# Reading a nanobody interface on a DUF3006 protein

The target is a DUF3006 domain-containing protein from Bacillaceae, or possibly one domain of it. Its site spans a helix, strands and adjoining loops, mixing charged and hydrophobic residues.

Target sequence: MIKLNVTTHSGDDDIIEVEAYDAKELEDKRNNNELESIAIGDNVYSRIDLKNIKRIREELEQLNEN

Starting nanobody (the binder): EVQLLESGGGLVQPGGSLRLSCAASGRTSSIFLTGWFRQAPGKGREFVATIYSSSGSPYYGDSVKGRFTISRDNSKNTAYLQMNSLRAEDTAVYYCAAATYLPTRLREAEQYNYWGQGTQVTVSS

Backbone model:
């Protein structure tokens, strides 16, 4: 339903579909030094290798939730 | 690892209220979602509600919207399910569940990788 573009400093460029997206939740996990890895959908990422996590907007769709 | 402990179940009359608690311990910083599923005799597990651990964004099953409220106390790593206007159909074992990843389908029980032991809620006159 929602498409996320996850990129890494090591060169990954992934598209992951999730039912719901929460930017604050991902920001907090990314900034948490106690975590070595962050799992998004079926993919496991090194926390410090994560570059950008962006919602892909298709056909002028707008995020309406919280 | 993560351990979950439910409490607050019991016997209540129709129209009454109960509040369930789910206390998480262990490596709780990896938890994305904490939620509740329920299982009535002879049925599979039904999604009740879930909440993001940091943002507090809640999601509800259709059968409980407007009657149940999920919330969290971050200082205690504890999620709460306030159940109001209870009906006989709400009778079930309620299980707390946690996902330590961002799931693709947050309403599906198989997406949750840690589970509590369950607490019985019985709604009967």
């Amino acid at each position: 339903m929602i498409k996320l573009n996850v990129t890494t400093h090591s060169g990954d460029d992934d598209i992951i579909e999730v039912e719901a997206y929460d930017a604050k939740e991902l920001e907090d996990k990314r900034n948490n030094n106690e975590l070595e890895s962050i799992a998004i959908g079926d993919n496991v990422y090194s926390r410090i290798d994560l570059k950008n996590i962006k919602r892909i907007r298709e056909e002028l769709e707008q995020l309406n939730e919280n | 690892e993560v351990q979950l402990l439910e409490s607050g179940g019991g016997l209540v009359q129709p129209g009454g209220s109960l509040r369930l608690s789910c206390a998480a311990s262990g490596r709780t910083s990896s938890i994305f979602l904490t939620g509740w599923f329920r299982q009535a005799p002879g049925k599979g597990r039904e999604f009740v509600a879930t909440i993001y651990s940091s943002s507090g964004s809640p999601y509800y099953g259709d059968s409980v919207k407007g009657r149940f409220t999920i919330s969290r106390d971050n200082s205690k790593n504890t999620a709460y399910l306030q159940m109001n206007s209870l009906r006989a159909e709400d009778t079930a074992v309620y299980y707390c569940a946690a996902a330590t990843y961002l799931p693709t389908r947050l309403r599906e029980a198989e997406q949750y990788n840690y589970w509590g032991q369950g607490t019985q809620v019985t709604v009967s006159s």

Numbering is sequential along each chain. Every structure and outcome here comes from computer prediction rather than measurement. Each step is compared with the working design, the best so far.

## Phe32→Asn and Tyr59→Ile

Q: Is predicted binding weaker or stronger with Phe32→Asn and Tyr59→Ile?

A: Much weaker. Originally, Phe32 in the binder's CDR1 rests against target Glu25, Leu26, Lys29 and Ile38, while CDR2's Tyr59 meets target Ala20. The variant has no reliable pose. Losing either ring could cost packing, and the starting design stays.

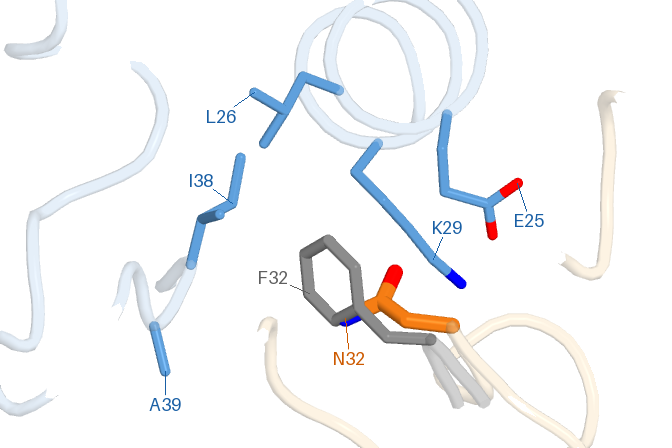
Phe32→Asn, old side chain gray and new orange, with target Glu25, Leu26, Lys29 and Ile38 in blue. Each close-up shows one of several predicted models, with close polar atoms joined by dashes; only those that persist from model to model count as bonds in the text.

## Phe32→Tyr and Arg107→Tyr

Q: Do Phe32→Tyr and Arg107→Tyr weaken or strengthen the modelled association?

A: They weaken it, and the pose becomes uncertain. CDR3's Arg107 forms a salt bridge with target Glu19, which tyrosine cannot replace. A hydroxyl at binder position 32 may also suit its partly hydrophobic surroundings poorly.

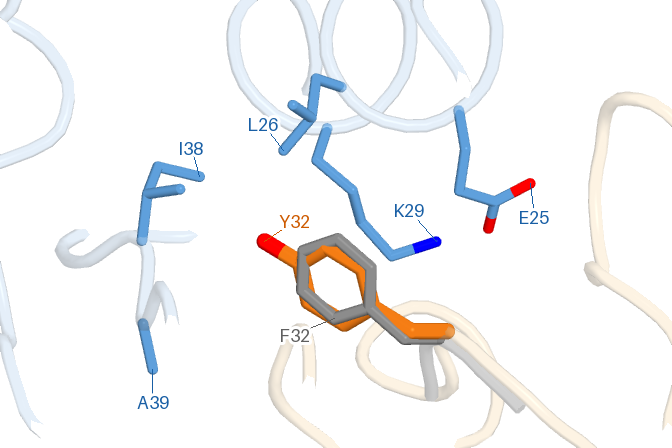
Phe32→Tyr with target Glu25, Leu26, Lys29 and Ile38.

## Phe32→Asn and Pro103→Arg

Q: Are Phe32→Asn and Pro103→Arg enhancing, neutral or detrimental for predicted affinity?

A: Strongly detrimental, with no dependable pose. CDR3's Pro103 only grazes target Val18, though it may shape the loop. A second large drop with binder Asn32 casts suspicion on losing the phenyl ring.

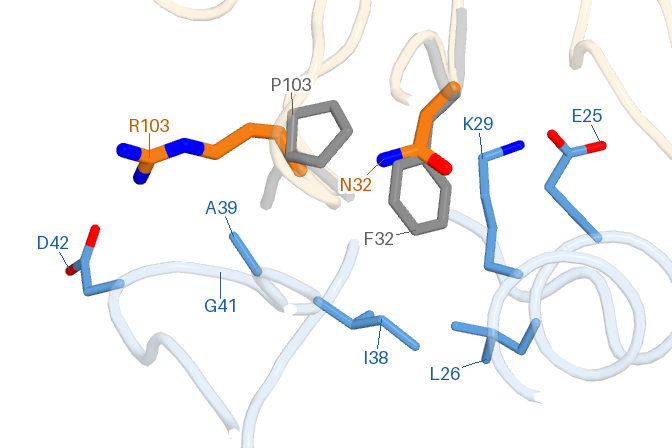
Phe32→Asn and Pro103→Arg, overlaid on the earlier pose, with target Glu25, Leu26, Lys29, Ala39 and Gly41.

## Ser30→Val and Tyr101→Asp

Q: What would you expect Ser30→Val and Tyr101→Asp to do to binding?

A: Probably weaken it greatly. CDR1's Ser30 brushes target Lys29 and Leu35, and CDR3's Tyr101 leans on target Ala39. The variant cannot be placed reliably. Aspartate may be unwelcome on this acidic target, though valine could contribute.

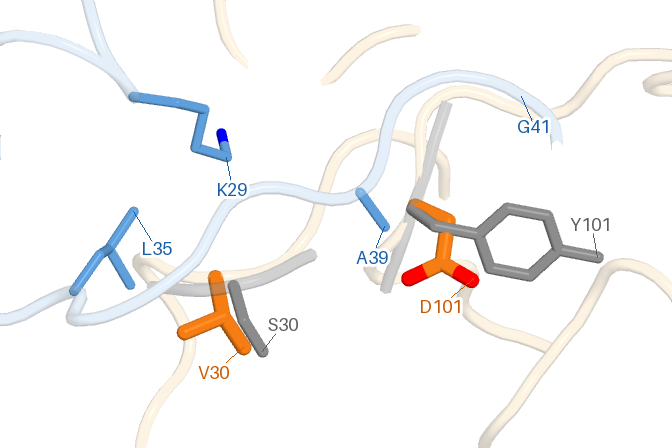
Tyr101→Asp and Ser30→Val with target Lys29, Leu35 and Ala39.

## Ser54→Gln and Ser55→Gln

Q: Is the Ser54→Gln, Ser55→Gln variant predicted to be better, worse or a tie?

A: Worse. In CDR2, Gln54 keeps the backbone hydrogen bond to target Glu25 but loses serine's bond to target Asp28. Gln55 gives up steady contact with target Asp22, Lys24 and Glu25. Glutamine seems too long for these close polar contacts.

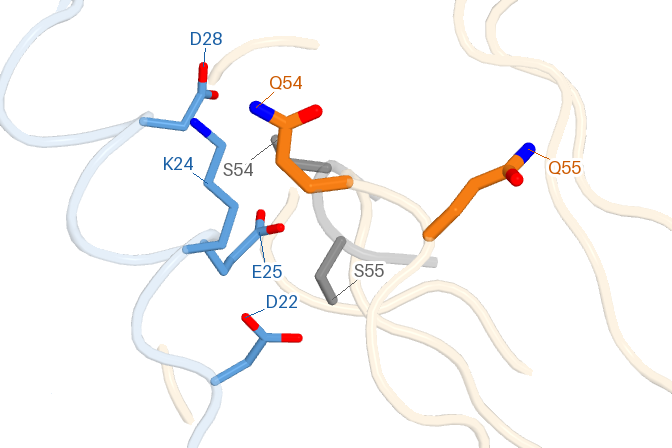
Ser54→Gln and Ser55→Gln with target Asp22, Lys24, Glu25 and Asp28.

## Ser53→Asn and Arg107→Pro

Q: Should binding be weaker or stronger with Ser53→Asn and Arg107→Pro?

A: Weaker, by prediction, and the pose is doubtful. CDR2's Ser53 hydrogen-bonds to target Glu25 and Lys29, where asparagine may fit less well. Proline removes the charge that pairs with target Glu19. Either could explain the drop.

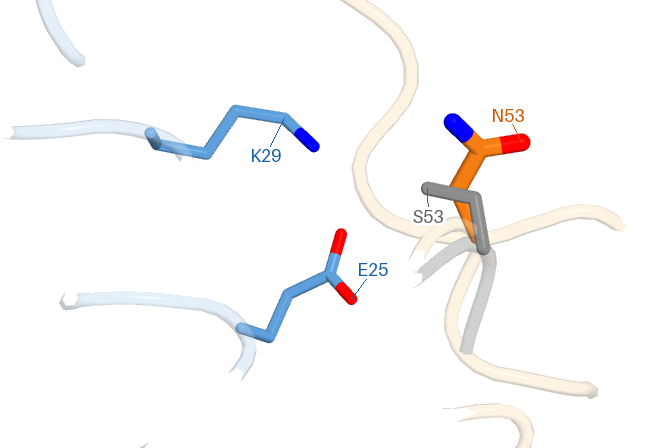
Ser53→Asn with target Glu25 and Lys29.

## Tyr52→Phe and Ser54→Thr

Q: Do Tyr52→Phe and Ser54→Thr loosen or tighten the predicted association?

A: They tighten it, and both enter the working design. CDR2's Phe52 trades a hydrogen bond to the target Ala20 backbone for packing on that residue, still touching target Asp22 and Glu25. Thr54 keeps serine's bonds and adds packing on target Lys24 and Glu25, plausibly through its methyl group.

Elsewhere, binder Ser29 gains a hydrogen bond to target Asn32, and binder Ser53 a backbone bond to target Glu25. Binder Phe32 leaves target Ile38.

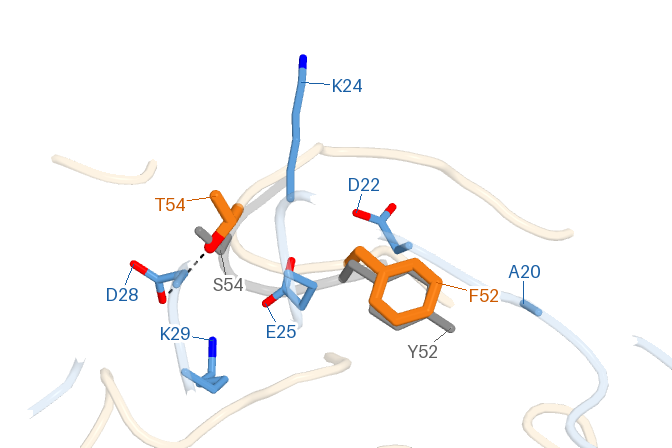
Ser54→Thr and Tyr52→Phe with target Ala20, Asp22, Lys24, Glu25 and Asp28.

## Thr100→Gln and Tyr101→Ser

Q: How would you classify Thr100→Gln and Tyr101→Ser for computed affinity?

A: About neutral, so neither is kept. In CDR3, Thr100 has no steady contact, and Gln100 merely skims target Ala39. Ser101 packs on that alanine as tyrosine does, suggesting that a ring is not essential there.

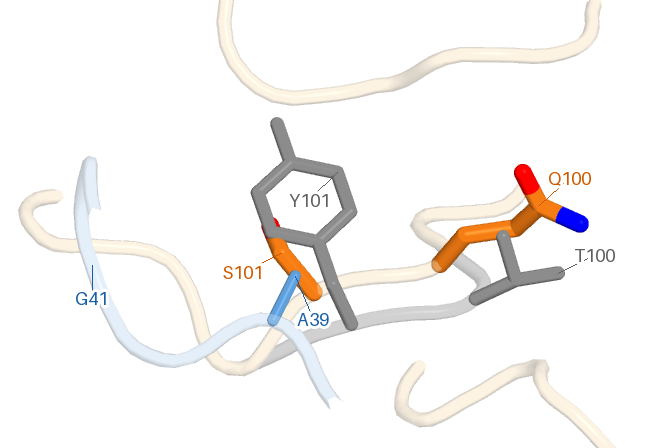
Tyr101→Ser and Thr100→Gln with target Ala39 and Gly41.

## Leu106→Glu

Q: What do you expect Leu106→Glu to do to binding strength, if anything?

A: Probably weaken it. CDR3's Leu106 makes a backbone hydrogen bond to target Glu19. Glutamate loses it and, despite touching target Ala20, puts a negative charge beside Glu19. Repulsion is the likely cost.

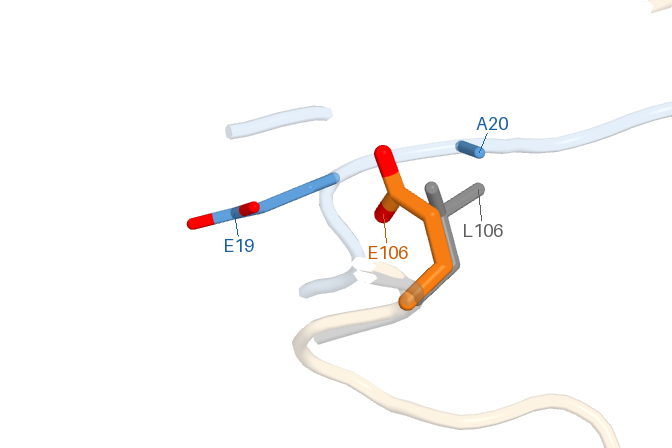
Leu106→Glu with target Glu19 and Ala20.

## Tyr101→Met and Pro103→Ile

Q: Better, worse or a tie: the prediction for Tyr101→Met with Pro103→Ile?

A: Worse. Binder Met101 still meets target Ala39, and binder Ile103 grazes target Val18 but no longer Gly41. Binder Arg105 stops packing on target Glu19. These modest shifts leave the cause unclear, though proline's rigidity may be missed.

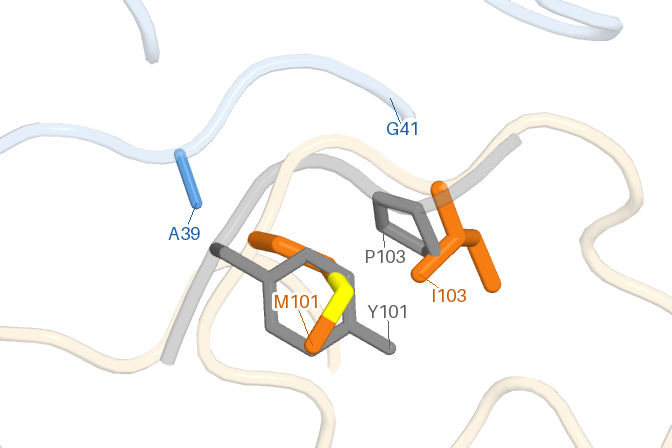
Tyr101→Met and Pro103→Ile with target Ala39 and Gly41.

## Ser57→Asn and Thr104→Pro

Q: Is modelled binding weaker or stronger with Ser57→Asn and Thr104→Pro?

A: Stronger, and both are carried forward. CDR2's Asn57 preserves serine's hydrogen bond to target Asp22. CDR3's Pro104 keeps the backbone bond with target Glu19 and adds packing on target Gly41. Proline may steady the loop, but its share of the gain is unknown.

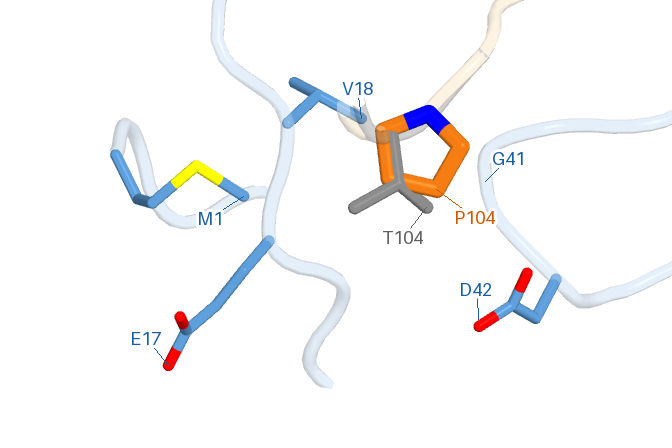
Thr104→Pro with target Val18, Gly41 and Asp42.

## Phe52→Ala and Leu102→Phe

Q: Do Phe52→Ala and Leu102→Phe weaken or strengthen the computed association?

A: They weaken it sharply, leaving no trustworthy pose. Alanine removes the binder ring lying across target Ala20, Asp22 and Glu25. CDR3's Leu102 nestles among target Val18, Leu26 and Ile40, with backbone bonds to target Ala39 and Gly41, and phenylalanine may crowd that space.

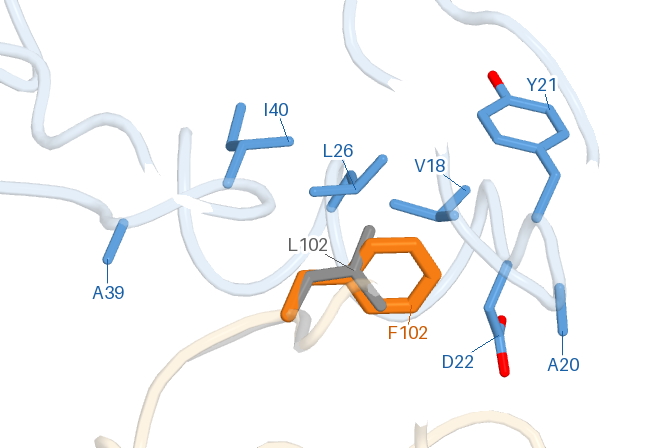
Leu102→Phe with target Val18, Leu26, Ala39 and Ile40.

## Arg27→Gly and Ser29→Gln

Q: For predicted affinity, are Arg27→Gly and Ser29→Gln enhancing, neutral or detrimental?

A: Detrimental. In CDR1, glycine loses Arg27's hydrogen bond to the target Glu34 backbone. Binder Gln29 keeps serine's bond to target Asn32 and reaches Glu34 too, yet this apparently cannot offset the lost arginine or glycine's flexibility.

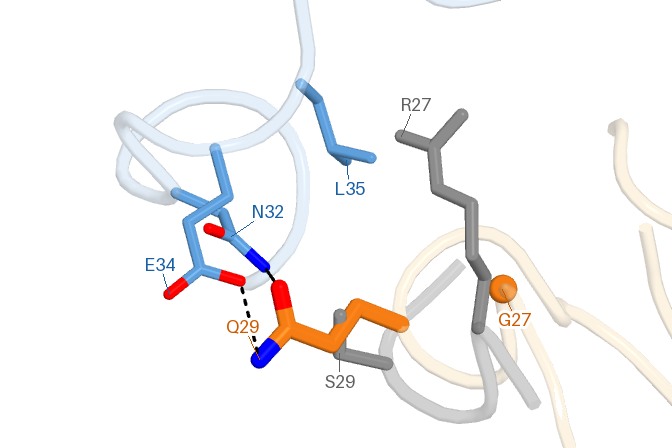
Ser29→Gln and Arg27→Gly with target Asn32, Glu34 and Leu35.

## Leu106→Tyr

Q: What would you expect of binding after Leu106→Tyr?

A: It probably strengthens, and the mutation joins the working design. Binder Tyr106 retains the backbone bond to target Glu19 and adds packing on Glu19 and Ala20, although binder Leu102 slips off target Leu26. An uncharged ring seems to cover this patch without the repulsion glutamate brings.

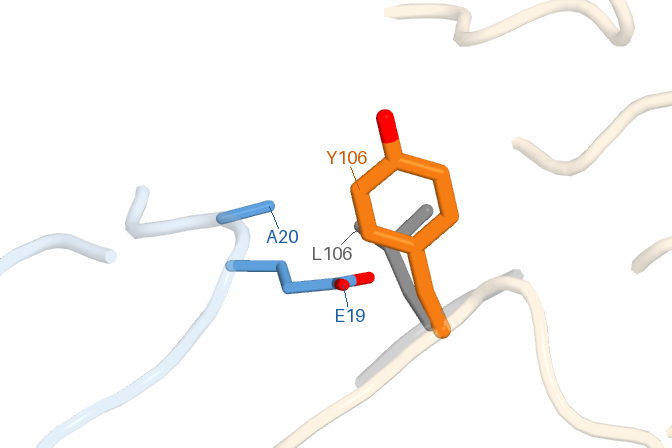
Leu106→Tyr with target Glu19 and Ala20.

## Phe32→Leu and Arg105→Lys

Q: Would you tag Phe32→Leu with Arg105→Lys as better, worse or a tie?

A: Far worse, by prediction. Binder Leu32 touches target Glu25 and Lys29 but misses Leu26, which phenylalanine reaches. CDR3's Lys105 packs on target Glu19 as arginine does. The lost hydrophobic contact is the likelier cause, though it is not isolated.

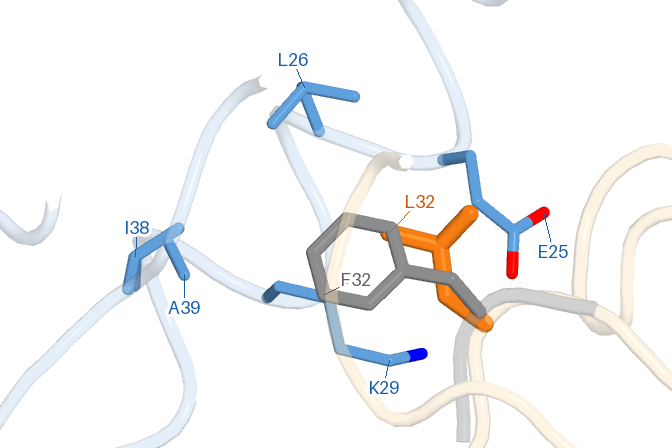
Phe32→Leu with target Glu25, Leu26 and Lys29.

## Ser29→Asp and Leu102→Phe

Q: Is predicted binding weaker or stronger with Ser29→Asp and Leu102→Phe?

A: Much weaker. Binder Asp29 keeps the bond to target Asn32 but adds negative charge. Binder Phe102 retains its backbone bonds and target Val18, and trades target Ile40 for Ala20, Tyr21, Asp22 and Leu26. Binder Phe32 meanwhile loses target Leu26, so the new ring may displace a useful contact.

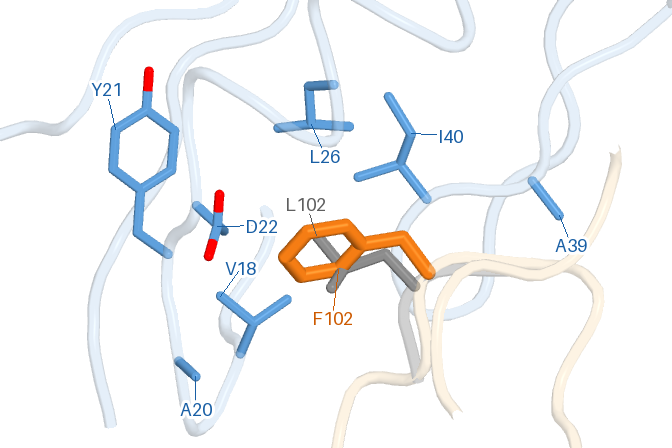
Leu102→Phe with target Val18, Ala20, Tyr21, Asp22, Leu26 and Ile40.

## What this target wants

The best design carries Tyr52→Phe, Ser54→Thr, Ser57→Asn, Thr104→Pro and Leu106→Tyr. Its modelled interface is confident, and it is predicted to bind far better than the start.

Final sequence: EVQLLESGGGLVQPGGSLRLSCAASGRTSSIFLTGWFRQAPGKGREFVATIFSTSGNPYYGDSVKGRFTISRDNSKNTAYLQMNSLRAEDTAVYYCAAATYLPPRYREAEQYNYWGQGTQVTVSS

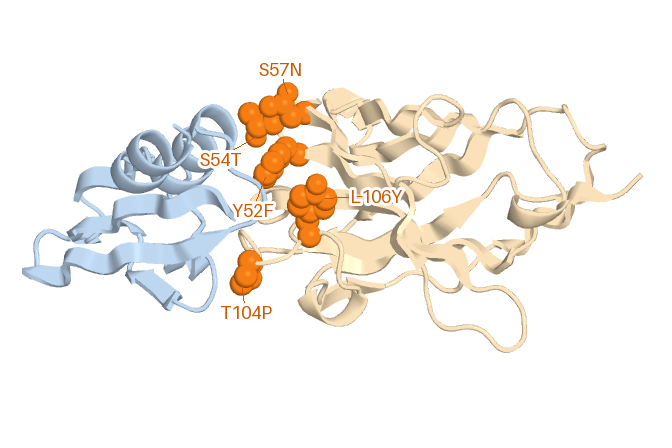
The final complex, target pale blue and binder pale orange, with changed side chains as orange spheres.

The predictions favor hydrophobic anchors of the proper size: binder Phe32 against target Leu26, binder Phe52 over target Ala20 to Glu25, and binder Leu102 against target Val18 and Ile40. In CDR2, they favor short polar residues at 53, 54, 55 and 57, hydrogen-bonding to target Asp22, Glu25 and Asp28. In CDR3, they favor prolines at 103 and 104, backbone bonds to target Glu19, Ala39 and Gly41, and Tyr106 and Arg107 engaging that glutamate.

They disfavor replacing binder Phe32 or Arg107, enlarging Leu102, putting glutamines at 54 and 55, and adding acidic side chains, most clearly at 106. Only position 106 is tested alone, so the other preferences are inferences from paired mutations.